# Shaping a minibinder against L-ectoine synthase

A histidine on a loop of L-ectoine synthase, our target from Gammaproteobacteria, lies against two helices of a 68-residue minibinder. Its ring offers both a flat face for packing and nitrogens for hydrogen bonding. Every structure here is a prediction, and each verdict on binding is computed from the modelled interface rather than measured.

Target: MLVKSIEGLKGTDDEVKDEGFVSRRLILAHDDMHYSVHDTEISANNELHMWYKHHFETVLITEGSGEIEDLGSGKTHELKPGVMYALNEHDKHILRAGKDGLRMTCVFYPALVGPETHQEDGSYPLYNREGEILEN

Starting binder: GMTIYEIRVEERKQALRATDDEDEMLRLLAEMVALIDENPGPALTRAYAEAVDHYWDWRREQRRLAAQ

This is the structural model for those sequences.
Amino acid sequence: MLVKSIEGLKGTDDEVKDEGFVSRRLILAHDDMHYSVHDTEISANNELHMWYKHHFETVLITEGSGEIEDLGSGKTHELKPGVMYALNEHDKHILRAGKDGLRMTCVFYPALVGPETHQEDGSYPLYNREGEILEN
Amino acid sequence: GMTIYEIRVEERKQALRATDDEDEMLRLLAEMVALIDENPGPALTRAYAEAVDHYWDWRREQRRLAAQ
């Protein structure tokens, strides 16, 4: 049984911060669940342009408000606590946090290995025996 | 019918499941990612994810054997 708390992850290597973005790693590839689970915060009025080509992502909004724009259809969907979306077609999208920011639980399959907050779409995870990303 | 990309990714998944060589597994995963980068789509990612599942299951078994 694996048990973690979001408070316990703060200030550790399992909390990755970038400009306007925080990801807290609850489950990663080395935890042997085949999927990864993250607690993610996006600061107020920030927007992220994303395209995950190597993973399926499901997101449940837990706090705040915002919107997600599906660049394939041109449709925009409102985000508020309890709203879920799944990027099951490798949807290019723009995620926009409102004035109160966004907090969400994210699930990736296959699992993310580590600090993917700095990776561009199209990067690929190669793993060694310790579950670390291998570089060229 | 399957596209050429779907065929190529599936072949690499099957090869990955058939080997015990970690370096070969990692090479096959890299080739599958490159095919996905050329032609992104859920069918390719699904096959890749199954290969990654096999790799992690294989890694877990290696850790178990090393602990004996």

That histidine is the target's His54. The binder's second helix meets it with Val33, Ile36 and Asp37, and the following loop rests on the target's Trp51 and Lys53. The third helix runs across the target's Phe56, Tyr109 and Pro110 toward His34 and Asp32. Each candidate changes the binder and is compared with the best design so far, initially the starting sequence.

## Proline 40 to valine, arginine 46 to tryptophan, arginine 60 to lysine

The predicted effect is strongly negative. In the starting binder, Pro40 rests on the target's Trp51 and Lys53, Arg46 grazes its Phe56, and Arg60 lies against its Asp32. The candidate cannot be placed reliably on the target, so there are no new contacts to interpret and no single change to blame. The starting design stays.

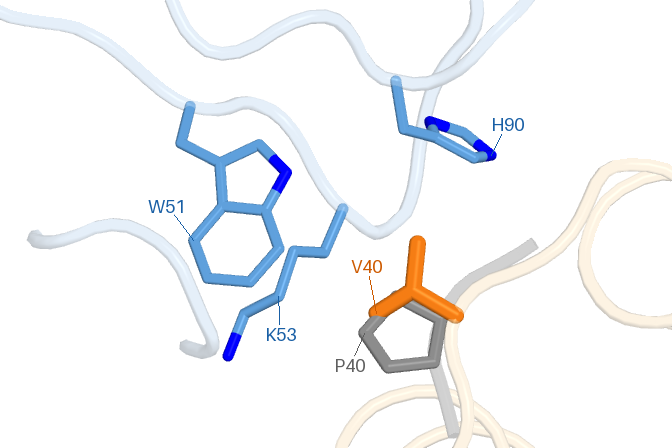
Proline 40 to valine, overlaid on the earlier pose near Trp51, Lys53 and His90, with the old side chain gray, the new one orange and target residues blue. Dashes in these pictures mark polar contacts in a single prediction; only those that persist from model to model count as bonds in the text.

## Aspartate 53 to alanine

Computed binding goes down. The binder's Asp53, on the third helix, touches the target's His34 and Tyr109 and hydrogen bonds to the tyrosine. Alanine cannot make that bond and only brushes the target's His30. The binder also moves, losing the contact from its Tyr48 to the target's Pro110 and the salt bridge from its Arg63 to the target's Asp32. The carboxylate probably helps hold the helix in register, and it is retained.

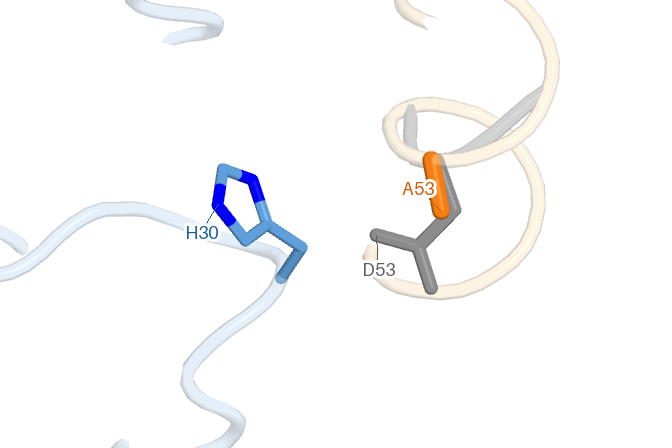
Aspartate 53 to alanine near the target's His30, with the old binder overlaid on the new pose.

## Arginine 60 to lysine

This candidate is a better predicted binder. Late in the third helix, either side chain lies against the target's Asp32, where a positive charge is a natural partner. The contacts do not explain the preference for lysine, but the change stands alone and earns the credit. Lys60 is carried forward.

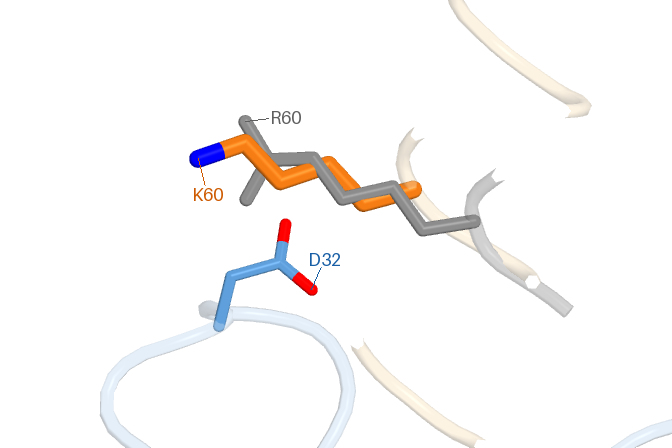
Arginine 60 to lysine beside the target's Asp32.

## Glycine 1 to glutamine, proline 40 to valine

Together these are predicted to stabilize the complex. The binder's first residue has no lasting contact in either form. In the loop, Val40 keeps proline's partners, the target's Trp51 and Lys53, and also reaches His90, while the binder's Thr45 loses its hydrogen bond to the backbone of Lys53. A small branched hydrocarbon plausibly suits this patch of rings and lysine methylenes, although valine is not tested alone. Both changes are kept.

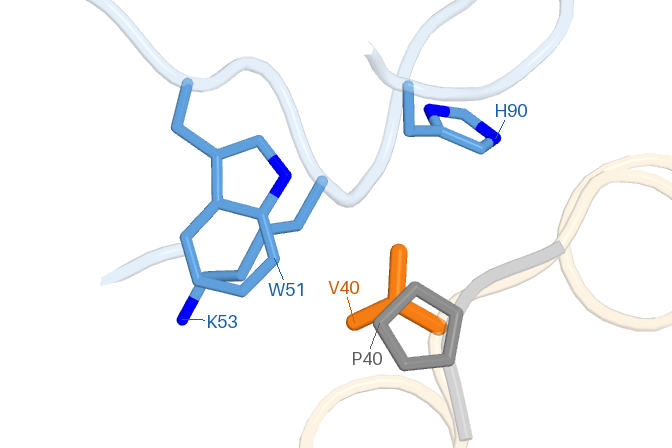
Proline 40 to valine among the target's Trp51, Lys53 and His90.

## Arginine 17 to leucine, leucine 26 to arginine, tryptophan 56 to tyrosine

Computed binding goes up. Positions 17 and 26, on the binder's first and second helices, make no consistent contact before or after. On the third helix, Trp56 touches the target's Ala29 and His30, whereas the smaller Tyr56 touches only Ala29. These contacts offer no clear reason for the gain. All three changes enter the best design so far.

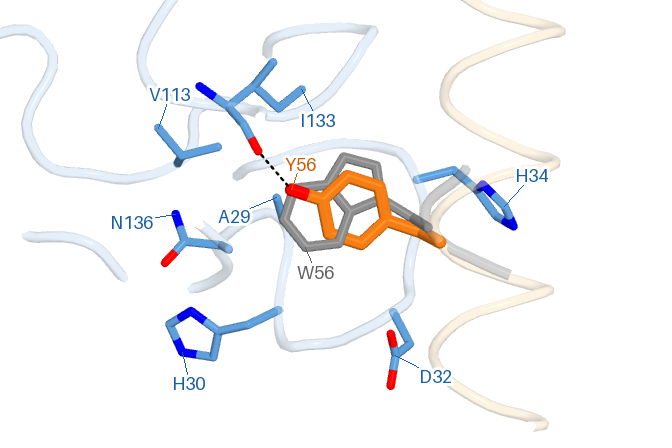
Tryptophan 56 to tyrosine, with target residues including Ala29, His30 and His34.

## Arginine 46 to histidine, tyrosine 56 to leucine

The result is a poorer predicted binder. The binder's His46 lies against the target's Phe56, as the arginine now does. Its Leu56 keeps the contact with the target's Ala29 and adds His34, so lost partners are not the explanation. Giving up tyrosine's ring or arginine's reach and charge might matter, but the two cannot be separated. Neither change is kept.

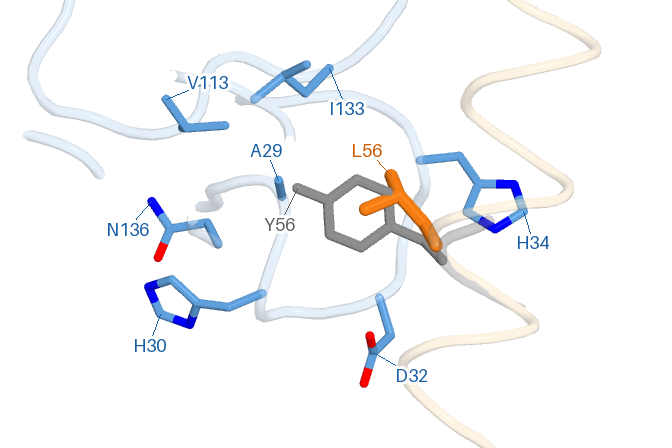
Tyrosine 56 to leucine near the target's Ala29, His30 and His34.

## Glutamine 1 to glycine, arginine 26 to glutamate, valine 40 to proline

Computed binding falls sharply. The binder settles differently, and its restored Pro40 keeps the target's Trp51 and Lys53 but misses His90. The hydrogen bond from the binder's Thr45 to the Lys53 backbone returns without rescuing the candidate. Positions 1 and 26 still lack stable contacts, though reversing the charge at 26 could act at a distance. The set is dropped.

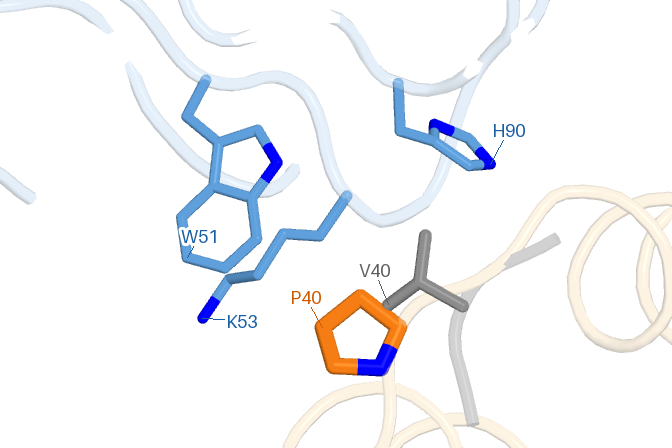
Valine 40 to proline beside the target's Trp51, Lys53 and His90.

## Tyrosine 48 to tryptophan, arginine 59 to phenylalanine

These third-helix changes are predicted to destabilize the complex substantially. The binder's Trp48 keeps tyrosine's contact with the target's Pro110 and adds Leu126, while Phe59 meets the target's Arg129 where arginine had no regular partner. But the binder is displaced: its Ala30 meets the target's Asn136, and its Ile36 leaves the target's Lys53. The bulky rings may find new partners at the expense of the overall fit. Both are discarded.

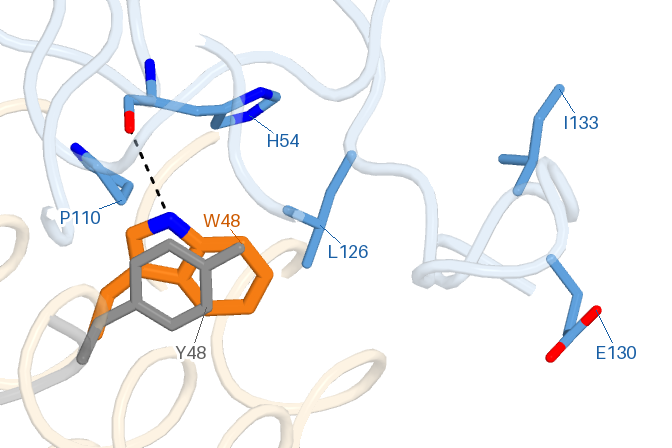
Tyrosine 48 to tryptophan, with target residues including His54, Pro110 and Leu126.

## Valine 40 to phenylalanine, glutamate 50 to aspartate

Here the predicted effect is large and negative. The binder's Phe40 touches the same target residues as valine, Trp51, Lys53 and His90, so the extra bulk finds no new partner. On the third helix, shortening Glu50 removes a faint contact with the target's Tyr109. Crowding in the loop or aspartate's weaker helix preference could contribute, but the contacts do not settle it. Val40 and Glu50 remain.

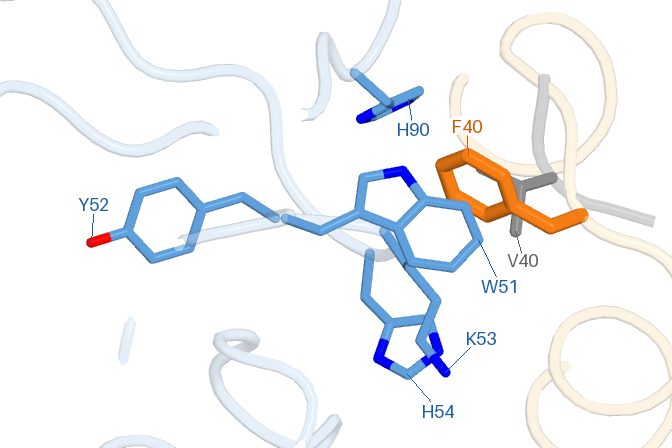
Valine 40 to phenylalanine near the target's Trp51, Lys53 and His90.

## Arginine 26 to asparagine, leucine 29 to isoleucine, alanine 49 to serine

Computed binding goes down with this trio. Binder positions 26 and 29 stay out of regular contact. Its Ala49 sits against the target's Tyr109 and Pro110, and serine retains only Tyr109, perhaps because a hydroxyl suits that nonpolar spot less well than a methyl. The binder's Ile36 and Thr45 also lose the target's Lys53 and His55, respectively. None of the changes is adopted.

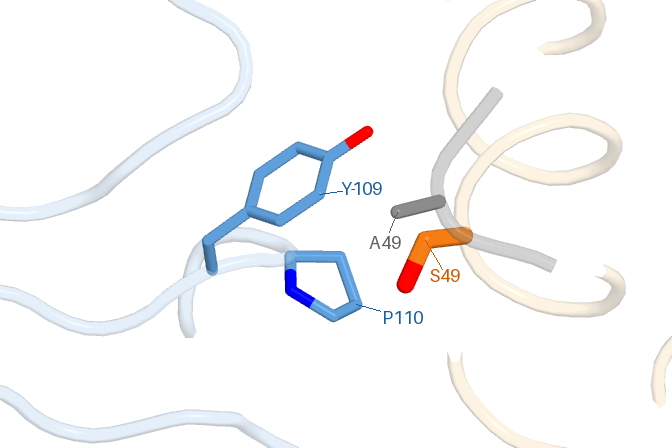
Alanine 49 to serine beside the target's Tyr109 and Pro110.

## Leucine 29 to valine, arginine 46 to tryptophan

The predicted effect is positive. The binder's Trp46 spans the target's Phe56 and Tyr109, where arginine reached only Phe56, and a broad indole suits such an aromatic surface. Val29, unlike leucine, meets the target's Leu134 in the C-terminal tail. The binder's Val33 now touches Ile133 there, and its Arg26 hydrogen bonds to Asn136 and the Glu135 backbone.

The same Ile36 and Thr45 contacts vanish as in the previous candidate, so they seem dispensable. Both changes are kept, with the credit shared. The best design so far now contains every change from the very first candidate, which shows how much their predicted effect depends on the surrounding sequence.

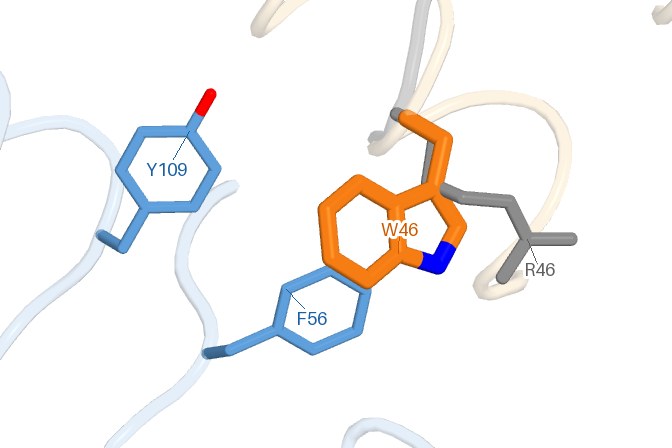
Arginine 46 to tryptophan against the target's Phe56 and Tyr109.

## Aspartate 53 to isoleucine

This is a far poorer predicted binder. Isoleucine still touches the target's His34 and Tyr109, but cannot make the hydrogen bonds that the binder's Asp53 now forms with both. The binder's Arg26 also releases the target's tail, and gains elsewhere, including a salt bridge from its Asp37 to the target's Lys53, do not compensate. Taken with the alanine result, this suggests that the position needs hydrogen bonding more than bulk. Asp53 stays.

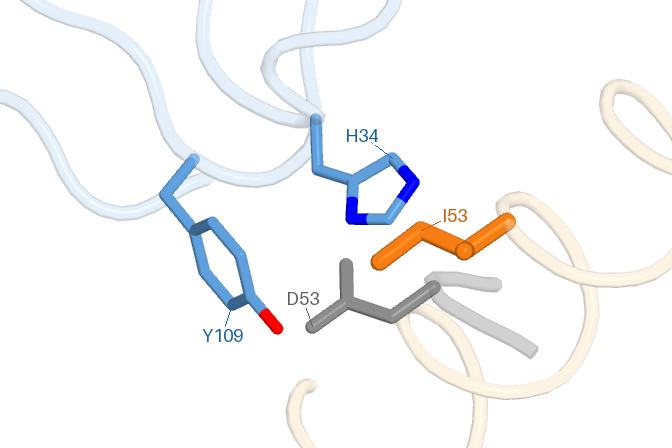
Aspartate 53 to isoleucine beside the target's His34 and Tyr109.

## Arginine 26 to isoleucine, lysine 60 to glutamine

The pair is predicted to destabilize the complex. The binder's Arg26 lies along the target's Leu134 and bonds to Asn136 and the Glu135 backbone; the short, nonpolar isoleucine does none of this. The binder's Val29, Val33 and Val52 lose their tail contacts too. Gln60 still touches the target's Asp32, but without a complementary charge. Either loss could matter, and both changes are dropped.

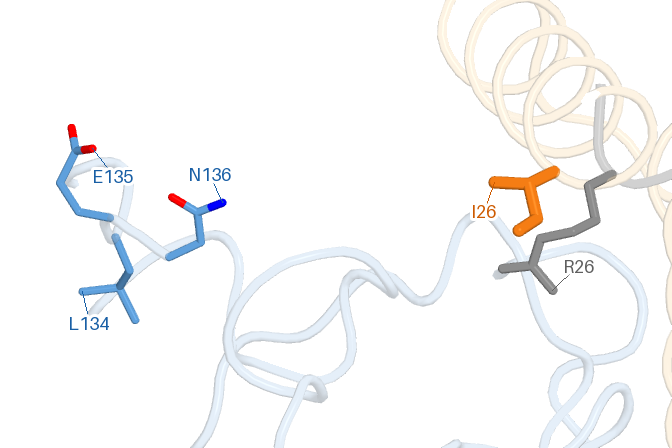
Arginine 26 to isoleucine near the target's Leu134, Glu135 and Asn136.

## Aspartate 37 to tyrosine

Computed binding drops steeply. The binder's Asp37, on the second helix, hydrogen bonds to the target's His54. With tyrosine, no dependable arrangement of the complex emerges, so the reason is an inference: a large ring probably cannot reproduce the compact geometry of a carboxylate meeting histidine. Asp37 is retained.

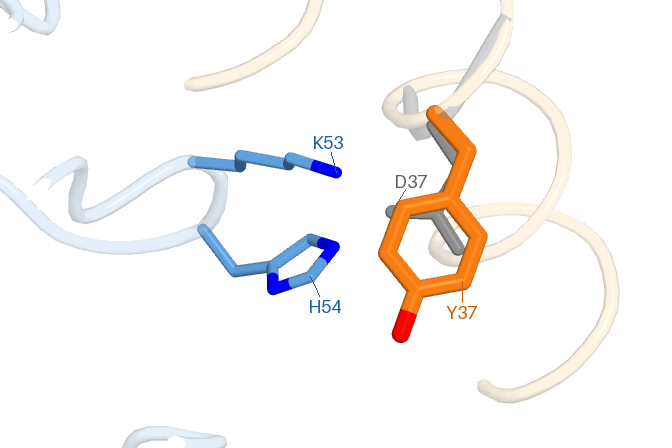
Aspartate 37 to tyrosine, overlaid on the earlier pose beside the target's Lys53 and His54.

## Isoleucine 36 to methionine, valine 40 to threonine

The predicted effect is markedly negative. The binder's Met36 still touches the target's His54, and Thr40 keeps valine's partners, Trp51, Lys53 and His90. Farther away, the binder's Arg26 loses the target's tail. A more flexible chain at 36 or a polar group at 40 may fit less snugly, though the local contacts show no difference. Neither is carried forward.

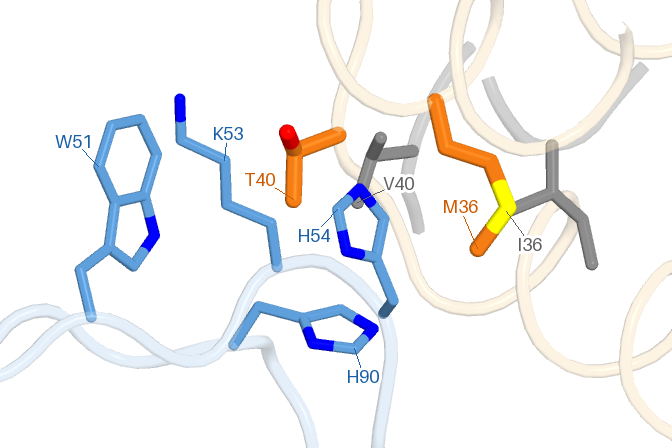
Valine 40 to threonine and isoleucine 36 to methionine among the target's Trp51, Lys53, His54 and His90.

## Tyrosine 48 to histidine, arginine 63 to lysine

These changes give a much poorer predicted binder. The binder's Tyr48 rests against the target's His54 and Pro110, whereas the smaller, more polar histidine touches Leu126 instead. Arg63 forms a salt bridge with the target's Asp32, but lysine merely skims Asn136. The binder's Arg26 again lets go of the tail. Lysine's success at 60 may not transfer to 63, although the histidine confounds that reading. Both are rejected.

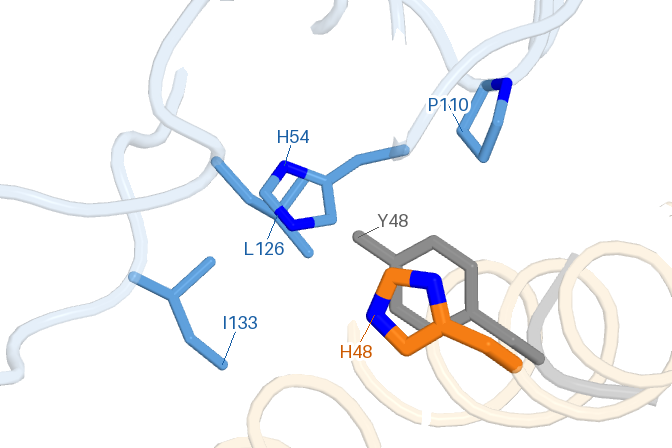
Tyrosine 48 to histidine, with target residues including His54, Pro110 and Leu126.

## Tyrosine 56 to aspartate

This single change is predicted to destabilize the complex severely. The binder's Tyr56 by now contacts the target's Ala29, Leu134 and Glu135 and hydrogen bonds to the Glu135 backbone. Aspartate bonds to the target's Tyr127 instead, in a repositioned complex where the binder's Arg26 has lost the tail. A short, charged side chain apparently cannot replace a ring linking the target's helix to its tail. Tyr56 stays.

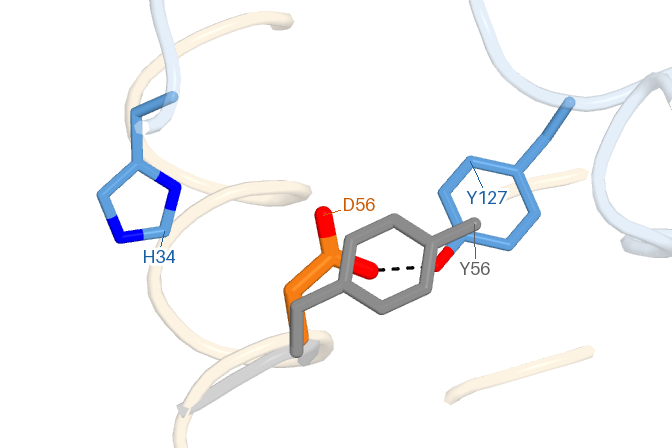
Tyrosine 56 to aspartate near the target's His34 and Tyr127, with the old binder overlaid on the new pose.

## The resulting design

The best design overall is the candidate that introduced Val29 and Trp46, and it also carries Gln1, Leu17, Arg26, Val40, Tyr56 and Lys60. It is a far better predicted binder than the start, with a confidently modelled interface.

Final binder: QMTIYEIRVEERKQALLATDDEDEMRRLVAEMVALIDENVGPALTWAYAEAVDHYYDWRKEQRRLAAQ

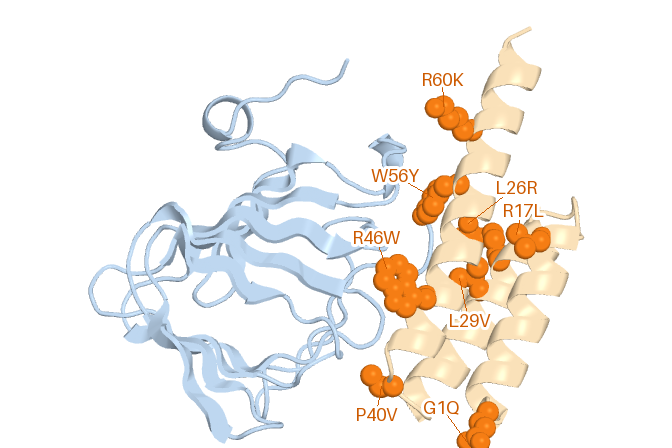
The whole final complex, with the target pale blue, the binder pale orange and side chains that differ from the start as orange spheres.

## What this target wants from a binder

The predictions favor short carboxylates at binder positions 37 and 53, the first facing the target's His54 and the second its His34 and Tyr109. They also favor tyrosine at 56, linking the target's Ala29 to its tail, and lysine over arginine at 60, beside its Asp32. Single changes support these preferences.

The rest is inferred from combined changes. The models favor compact nonpolar residues on the binder: Ile36 against the target's His54, Val40 among Trp51, Lys53 and His90, and Ala49 against Tyr109 and Pro110. Aromatic binder residues cover broader surfaces, with Trp46 across the target's Phe56 and Tyr109, and Tyr48 against His54 and Pro110. The binder's Arg26 and Val29 engage the target's tail, and its Arg63 pairs with the target's Asp32.

The predictions argue against swapping either anchoring aspartate for a hydrophobic residue, putting an acid at 56, or resizing the side chains at 40 and 48 just to reach more surface. New contacts often accompany poorer computed binding here, especially when the binder moves or loses its hold on the target's tail.